Client: The site on this target, a SUI1 domain-containing protein from Heterotrichida, features a phenylalanine on a loop beside a pair of helical tyrosines. How does my nanobody meet it?

Target sequence: MEKVNPIEVIYCPVCTFPIEYCEYSETFNECKKWLAVNHPEAYPDLAEDFAKIRNGEVVPEEEKKPASKPKKVKIAEKKQIVVSVLKRGSTKNITKVEGLKEFGLNLKDIAKLFRKTFASGCAVVEESIEIQGELVDELIEKILSEFPSIKEDDIMISETHKTKKVNKGQKK

Starting nanobody: QVQLQESGGGLVQAGGSLRLSCAASGSIRRLNDAGWYRQAPGKQREFVAISNASRTLYAGSVKGRFTISRDNAKNTVYLQMNSLEPEDTAVYYCNVYRLNLRYWGQGTQVTVSA

Predicted structure:
Amino acid sequence: MEKVNPIEVIYCPVCTFPIEYCEYSETFNECKKWLAVNHPEAYPDLAEDFAKIRNGEVVPEEEKKPASKPKKVKIAEKKQIVVSVLKRGSTKNITKVEGLKEFGLNLKDIAKLFRKTFASGCAVVEESIEIQGELVDELIEKILSEFPSIKEDDIMISETHKTKKVNKGQKK
Amino acid sequence: QVQLQESGGGLVQAGGSLRLSCAASGSIRRLNDAGWYRQAPGKQREFVAISNASRTLYAGSVKGRFTISRDNAKNTVYLQMNSLEPEDTAVYYCNVYRLNLRYWGQGTQVTVSA
């Protein structure tokens, strides 16, 4: 039985899933446009199609007869709220949320709300909010309950490390 | 530490149904993307289904027969498998994503007899 350690996951902004699932989405042709530029290595069998897309050429679609007008494909918006955990030294965790400003929200007002809600140190840092502690789930629930215009699929969870290393051969 | 426990596998006759469950525990307190893979003897592990907050995707071979669902209050993802065929025989693995990392369960056996 193959058990794997957690690995970094790359998301497609078109289908909103990890890039290995683009081929199962009805939006795959739109995903291909993004994949051809950003992660062509994810689909090595499509290298020729990706090259054609980068050159502006038309790529044959999967077989479907045009019997009716096609439905418009919605592309996922680039605006995202990103919630992550930062480690400060070996013992402290800080929850960081980015992207709230793009949704028209006042960061200072939100920081006041979060300080009251979580009874934790909370500050605006650049265009983000940092909260003492590991409060990812609690923060997401609060955002969704307080701001009805923000939907669950507007929020991503990301792990941020202070030290980056390239791990050879760990991605599939 | 993240732990995933699959259940609901077993032996069933062709045309029958099973419902698989995968409960997440440990440091996962909220499901993000969650789904199912399967591996038949002598074959590579293959995608079955995945869900996020707004969408579901299915492998072509199971579309229309399998339905993924979830209960976020219980941190559990389900796979309802209908119209089972002998070709569906495999070990079924739950996988979940949290903090852009991917976690696997230990698997549950599904056997479909003719």

Consultant: Numbering sequentially along each chain, that is the target's F17, with Y21 and Y24 nearby. The binder's CDR2 and framework cover those rings, while CDR1 and CDR3 reach acidic residues such as the target's D137 and E20. Every structure and binding change here is a computed prediction, with no measurement to confirm it. Each candidate is compared with the parent sequence, the best design so far.

Client: I'd welcome your opinion on whether N32Y/N52R pushes the binder's affinity up or down.

Consultant: Up, by prediction, so this becomes the parent sequence. In CDR1, N32 only grazes the target's Y11, whereas Y32 lies against E152 and I157 and hydrogen bonds to the backbone of E152 and I155. In CDR2, R52 keeps the asparagine's contacts with the target's T16 and F17 and also reaches the I155 backbone. Longer side chains seem to bridge to more of the target, though this candidate cannot divide the credit.

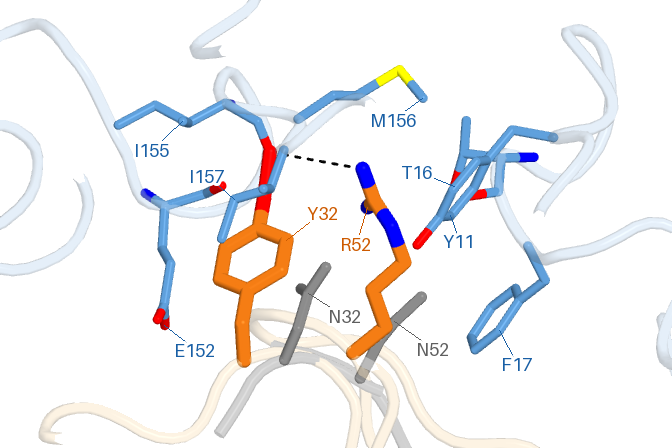
N32Y/N52R near the target's T16, F17, E152 and I155, with old side chains in gray, new ones in orange and target residues in blue. Dashes in these pictures mark polar contacts in a single prediction; the description keeps to bonds found in a majority of the models.

Client: Does R55W strengthen or weaken the complex?

Consultant: It weakens the modelled complex, so we keep arginine. R55, in CDR2, rests on the target's F17 and hydrogen bonds to T16 and the C15 backbone. Tryptophan retains only the F17 contact. The cost may lie in trading a flexible, positive side chain for a bulky neutral ring.

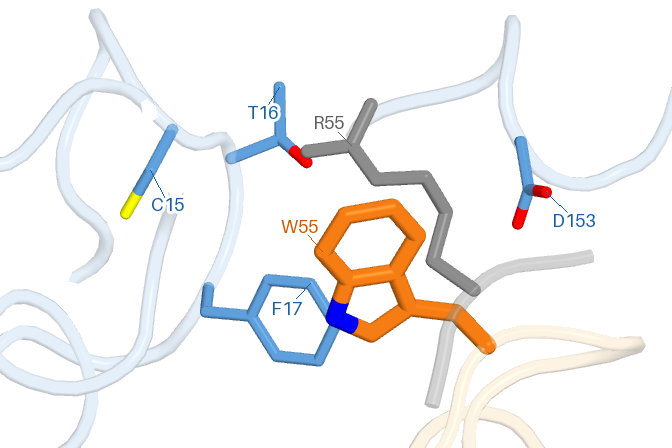
R55W with the target's C15, T16, F17 and D153.

Client: Any binding benefit from Y58R?

Consultant: No predicted benefit or harm, and the parent sequence stands. Either side chain at this CDR2 position only brushes the target's Y24, so the new charge probably has little to act on.

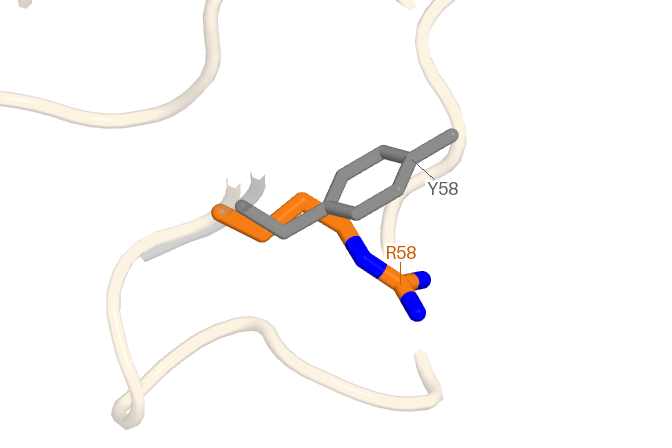
Y58R, with no target residue near enough to draw.

Client: Would Y32H/R55V move affinity up or down?

Consultant: Sharply down in the prediction, so neither mutation stays. H32 still touches the target's I157 but gives up the tyrosine's backbone hydrogen bonds and its packing on E152. V55 keeps F17 but lets go of C15 and T16, and the binder's A53 and S54 lose the target's D153. Both shorter side chains could contribute.

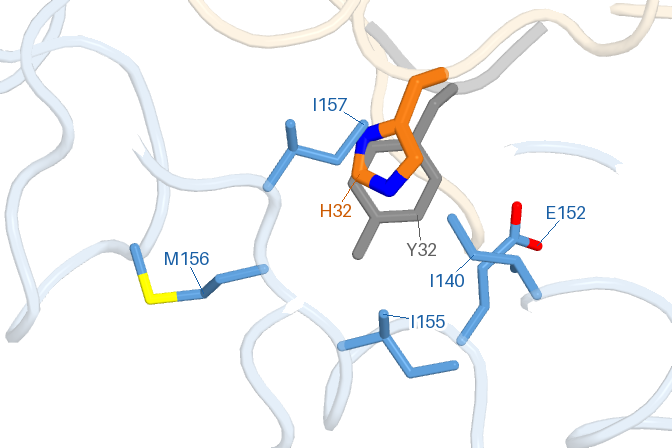
Y32H with the target's I140, E152, I155, M156 and I157.

Client: Is the complex stronger or weaker with R102F?

Consultant: Much weaker, as computed, and we drop it. R102, in CDR3, forms a salt bridge with the target's E20. Phenylalanine settles against the target's I7 instead, which apparently makes poor compensation for leaving that acid without its partner.

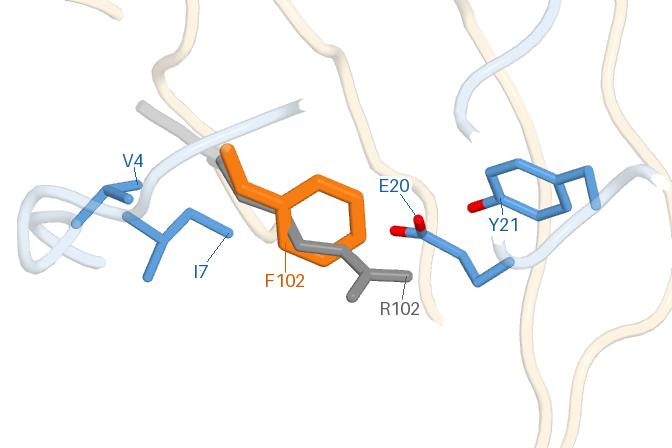
R102F with the target's V4, I7, E20 and Y21.

Client: Does binding gain anything from Y58F?

Consultant: No gain or loss is expected, so tyrosine stays. Without the hydroxyl, the ring still only skims the target's Y24. Like the arginine result, this suggests a tolerant position at the edge of the interface.

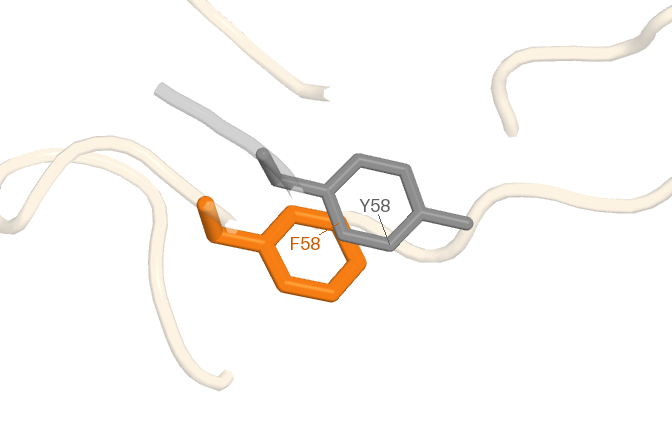
Y58F, with no target residue within drawing range.

Client: Which way does L57F/R102Y push affinity?

Consultant: Down, the prediction says, and we keep neither. L57, in CDR2, fits among the target's F17, Y21, Y24 and S25, and phenylalanine loses Y21. Y102 packs against the target's I7 and V9 and makes a backbone hydrogen bond with I7, but the E20 salt bridge is gone again. That is a plausible cause, although the effect of L57F cannot be separated out.

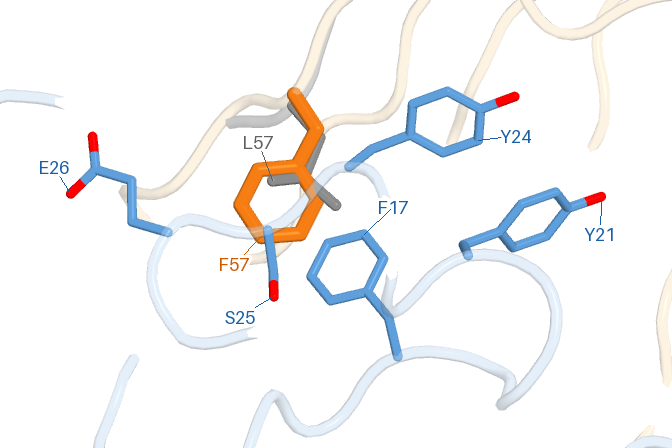
L57F with the target's F17, Y21, Y24 and S25.

Client: Does T56W tighten or loosen the complex?

Consultant: Neither, in the model, so the parent sequence is unchanged. Threonine at this CDR2 position hardly reaches the target's F17, and tryptophan does no better. Extra hydrophobic surface presumably helps only where the target can bury it.

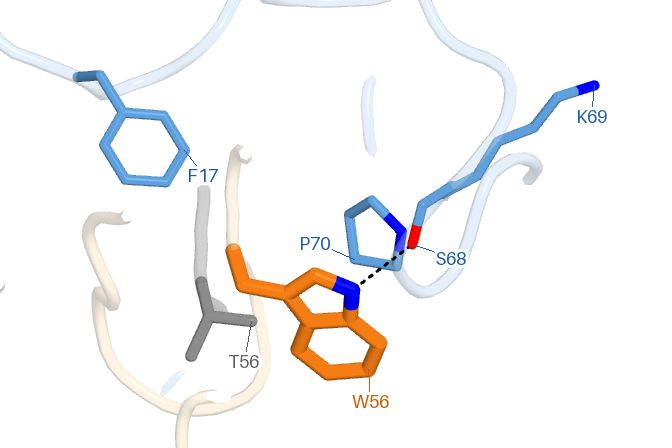
T56W with the target's F17, S68, K69 and P70.

Client: Is there a benefit from D33L?

Consultant: Yes, a predicted benefit, and we carry it forward. D33, in CDR1, hydrogen bonds to the target's Y11. Leucine gives up that bond and nestles against Y11, F17 and P18. Those rings form a largely nonpolar patch, which likely suits a hydrocarbon better than a carboxylate that is costly to strip of water.

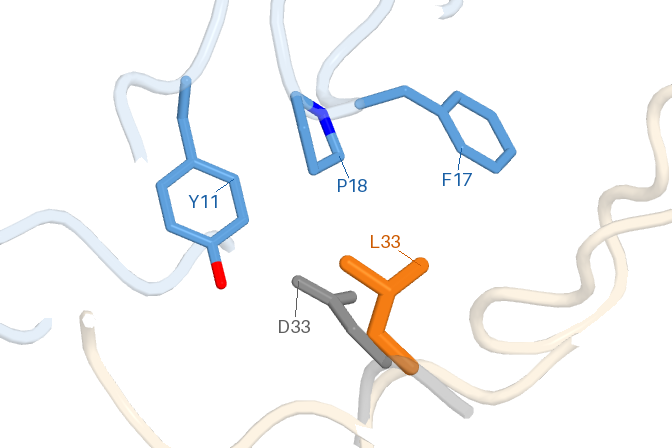
D33L with the target's Y11, F17 and P18.

Client: What is your view of R55K, up or down?

Consultant: Neither direction, the model suggests, so arginine remains. Lysine keeps the contact with the target's F17 and loses the hydrogen bonds to C15 and T16. Tryptophan loses those too and fares worse, so I infer that positive charge or flexibility matters more here than those bonds.

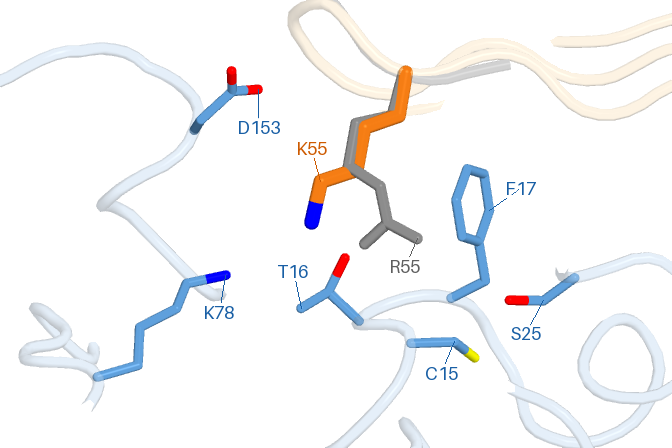
R55K with the target's C15, T16, F17 and D153.

Client: Does L33E strengthen or weaken the complex?

Consultant: It weakens predicted binding, and leucine stays. Glutamate restores a hydrogen bond to the target's Y11 and touches Y11 and P18, but loses F17. Both acids trail leucine here, supporting the idea that this patch prefers a nonpolar partner.

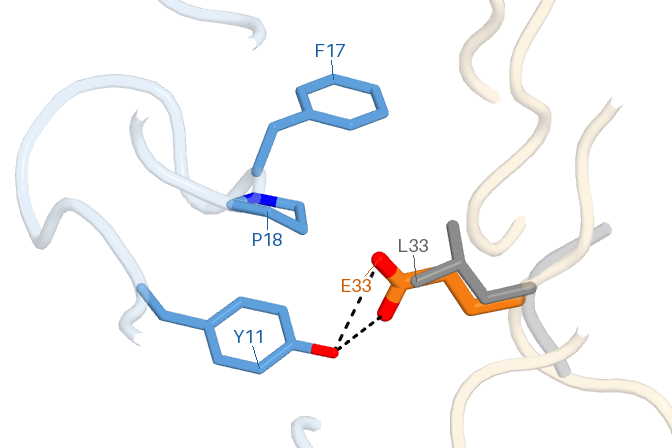
L33E with the target's Y11, F17 and P18.

Client: Any advantage in L31S?

Consultant: None. It is a predicted liability, so we leave it out. L31, in CDR1, is only marginally in contact with the target's E152. Serine touches I157, but the whole binder shifts. Its R30 cedes a salt bridge with the target's E141 to R29, and its Y37 stops packing on the target's Y21. Leucine may support the loop's shape, though the contacts alone don't settle the cause.

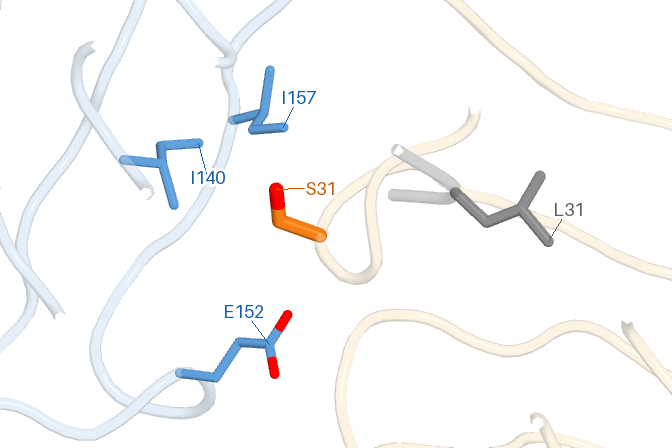
L31S with the target's I140, E152 and I157, the old binder overlaid on the new pose.

Client: Does reverting with R52N raise or lower affinity?

Consultant: It lowers computed affinity, so R52 stays. Asparagine still hydrogen bonds to the target's T16 and touches F17, but loses the backbone bonds to T16 and I155. This isolates one mutation from the first candidate, and suggests that arginine helps by spanning two stretches of the target's chain.

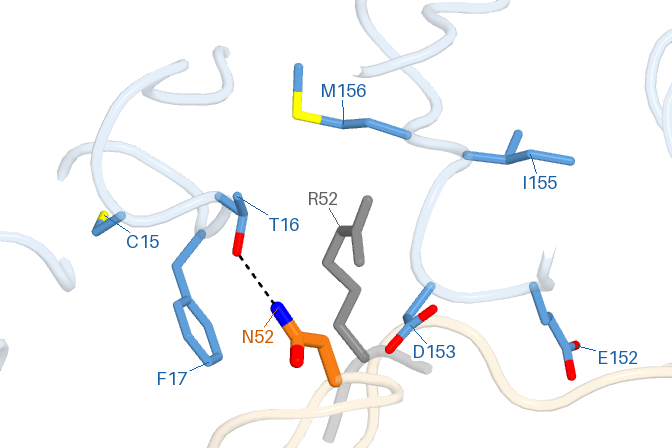
R52N with the target's T16, F17, D153 and I155.

Client: Would Y32M make the complex stronger or weaker?

Consultant: Neither, by prediction, and we retain tyrosine. In the current parent sequence's model, Y32 simply packs against the target's I157. Methionine keeps that contact and adds I140 and E152. A large side chain with nonpolar surface seems sufficient, so the tyrosine's earlier hydrogen bonds may be dispensable.

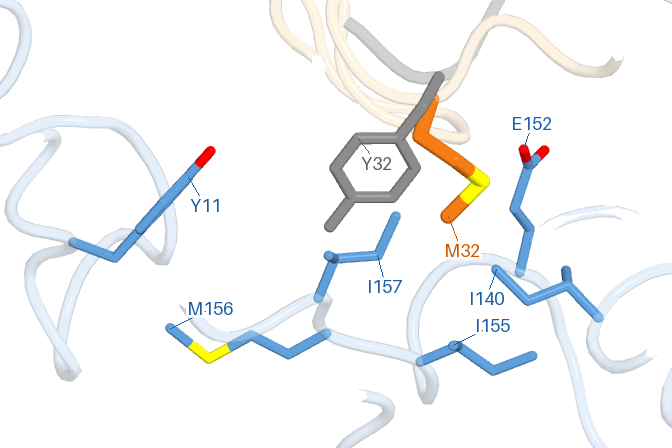
Y32M with the target's I140, E152 and I157.

Client: Any binding benefit from Y97P?

Consultant: Yes, a modelled benefit, making this the new parent sequence. Y97, in CDR3, packs on the target's V9, P18 and Y21 and hydrogen bonds to E20 and Y21. Proline keeps only V9, while the binder's Y32 gains the target's Y11 and I155. The losses at position 97 don't explain an improvement. Proline may stiffen CDR3 or let the neighboring loop settle, but that is conjecture.

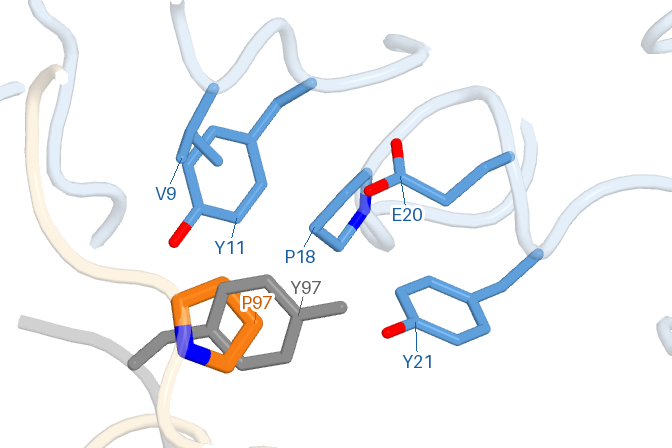
Y97P with the target's V9, P18, E20 and Y21.

Client: Do you expect I50T/Y58F to send affinity up or down?

Consultant: Far down, as predicted, so both are dropped. T50, in CDR2, touches the target's F17 and Y21 just as isoleucine does, and F58 stays peripheral. The binder's Y37 loses its packing on Y21, and its L99 loses a backbone bond to the target's V9. Since Y58F alone is neutral in an earlier parent sequence, suspicion falls on I50T, which puts a smaller, polar group against aromatic rings.

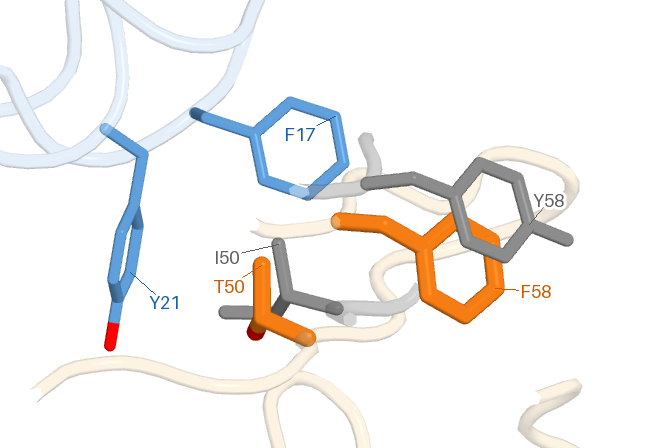
I50T/Y58F with the target's F17 and Y21.

Client: Does L99H strengthen or weaken the complex?

Consultant: It does neither in the prediction, so leucine stays. This CDR3 residue trades packing on the target's V85 and I157 for E134 and V136, while its backbone hydrogen bond with V9 survives. That bond needs no particular side chain, which may explain the tolerance.

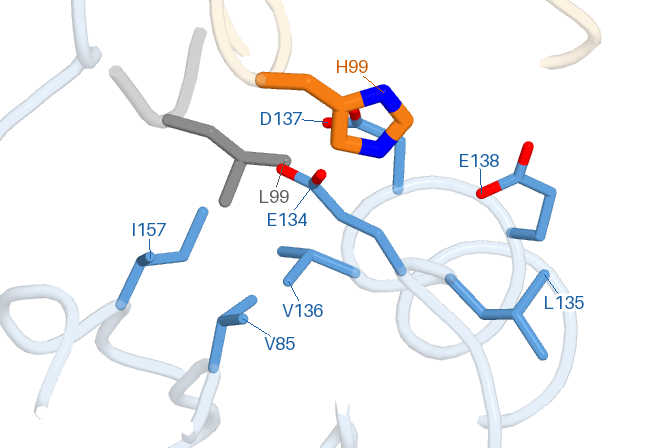
L99H with the target's V85, E134, V136 and I157.

Client: Which design comes out best overall?

Consultant: The one carrying N32Y/D33L/N52R/Y97P. It is predicted to bind far better than the starting nanobody, with moderate confidence in the modelled interface.

Final nanobody: QVQLQESGGGLVQAGGSLRLSCAASGSIRRLYLAGWYRQAPGKQREFVAISRASRTLYAGSVKGRFTISRDNAKNTVYLQMNSLEPEDTAVYYCNVPRLNLRYWGQGTQVTVSA

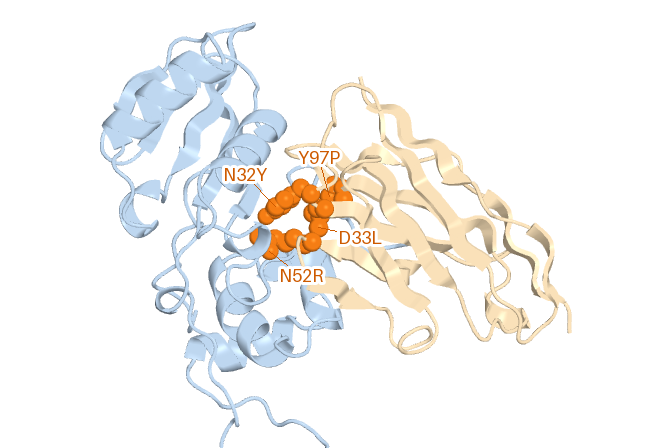
The final complex, with the target in pale blue, the binder in pale orange and side chains that differ from the start as orange spheres.

Client: So what does this target want from a binder?

Consultant: The predictions favor nonpolar cover for the target's Y11, F17, P18, Y21 and Y24, supplied by the binder's L33, I50 and L57 alongside framework Y37 and F47. They also favor tyrosine or methionine at binder position 32, against the target's I157, and proline at 97. Around that core they favor long, positive side chains on the binder: R52 to reach the target's T16 and I155 backbone, R102 to pair with E20, and arginine or lysine at 55. The binder's R29, R30 and R98 also meet target acids, though no candidate tests them.

Binder positions 56, 58 and 99 tolerate the mutations tried without gaining from them. The predictions argue against an acid at 33, serine at 31, a return to asparagine at 52, an aromatic ring at 55 or 102, and probably a small polar residue at 50.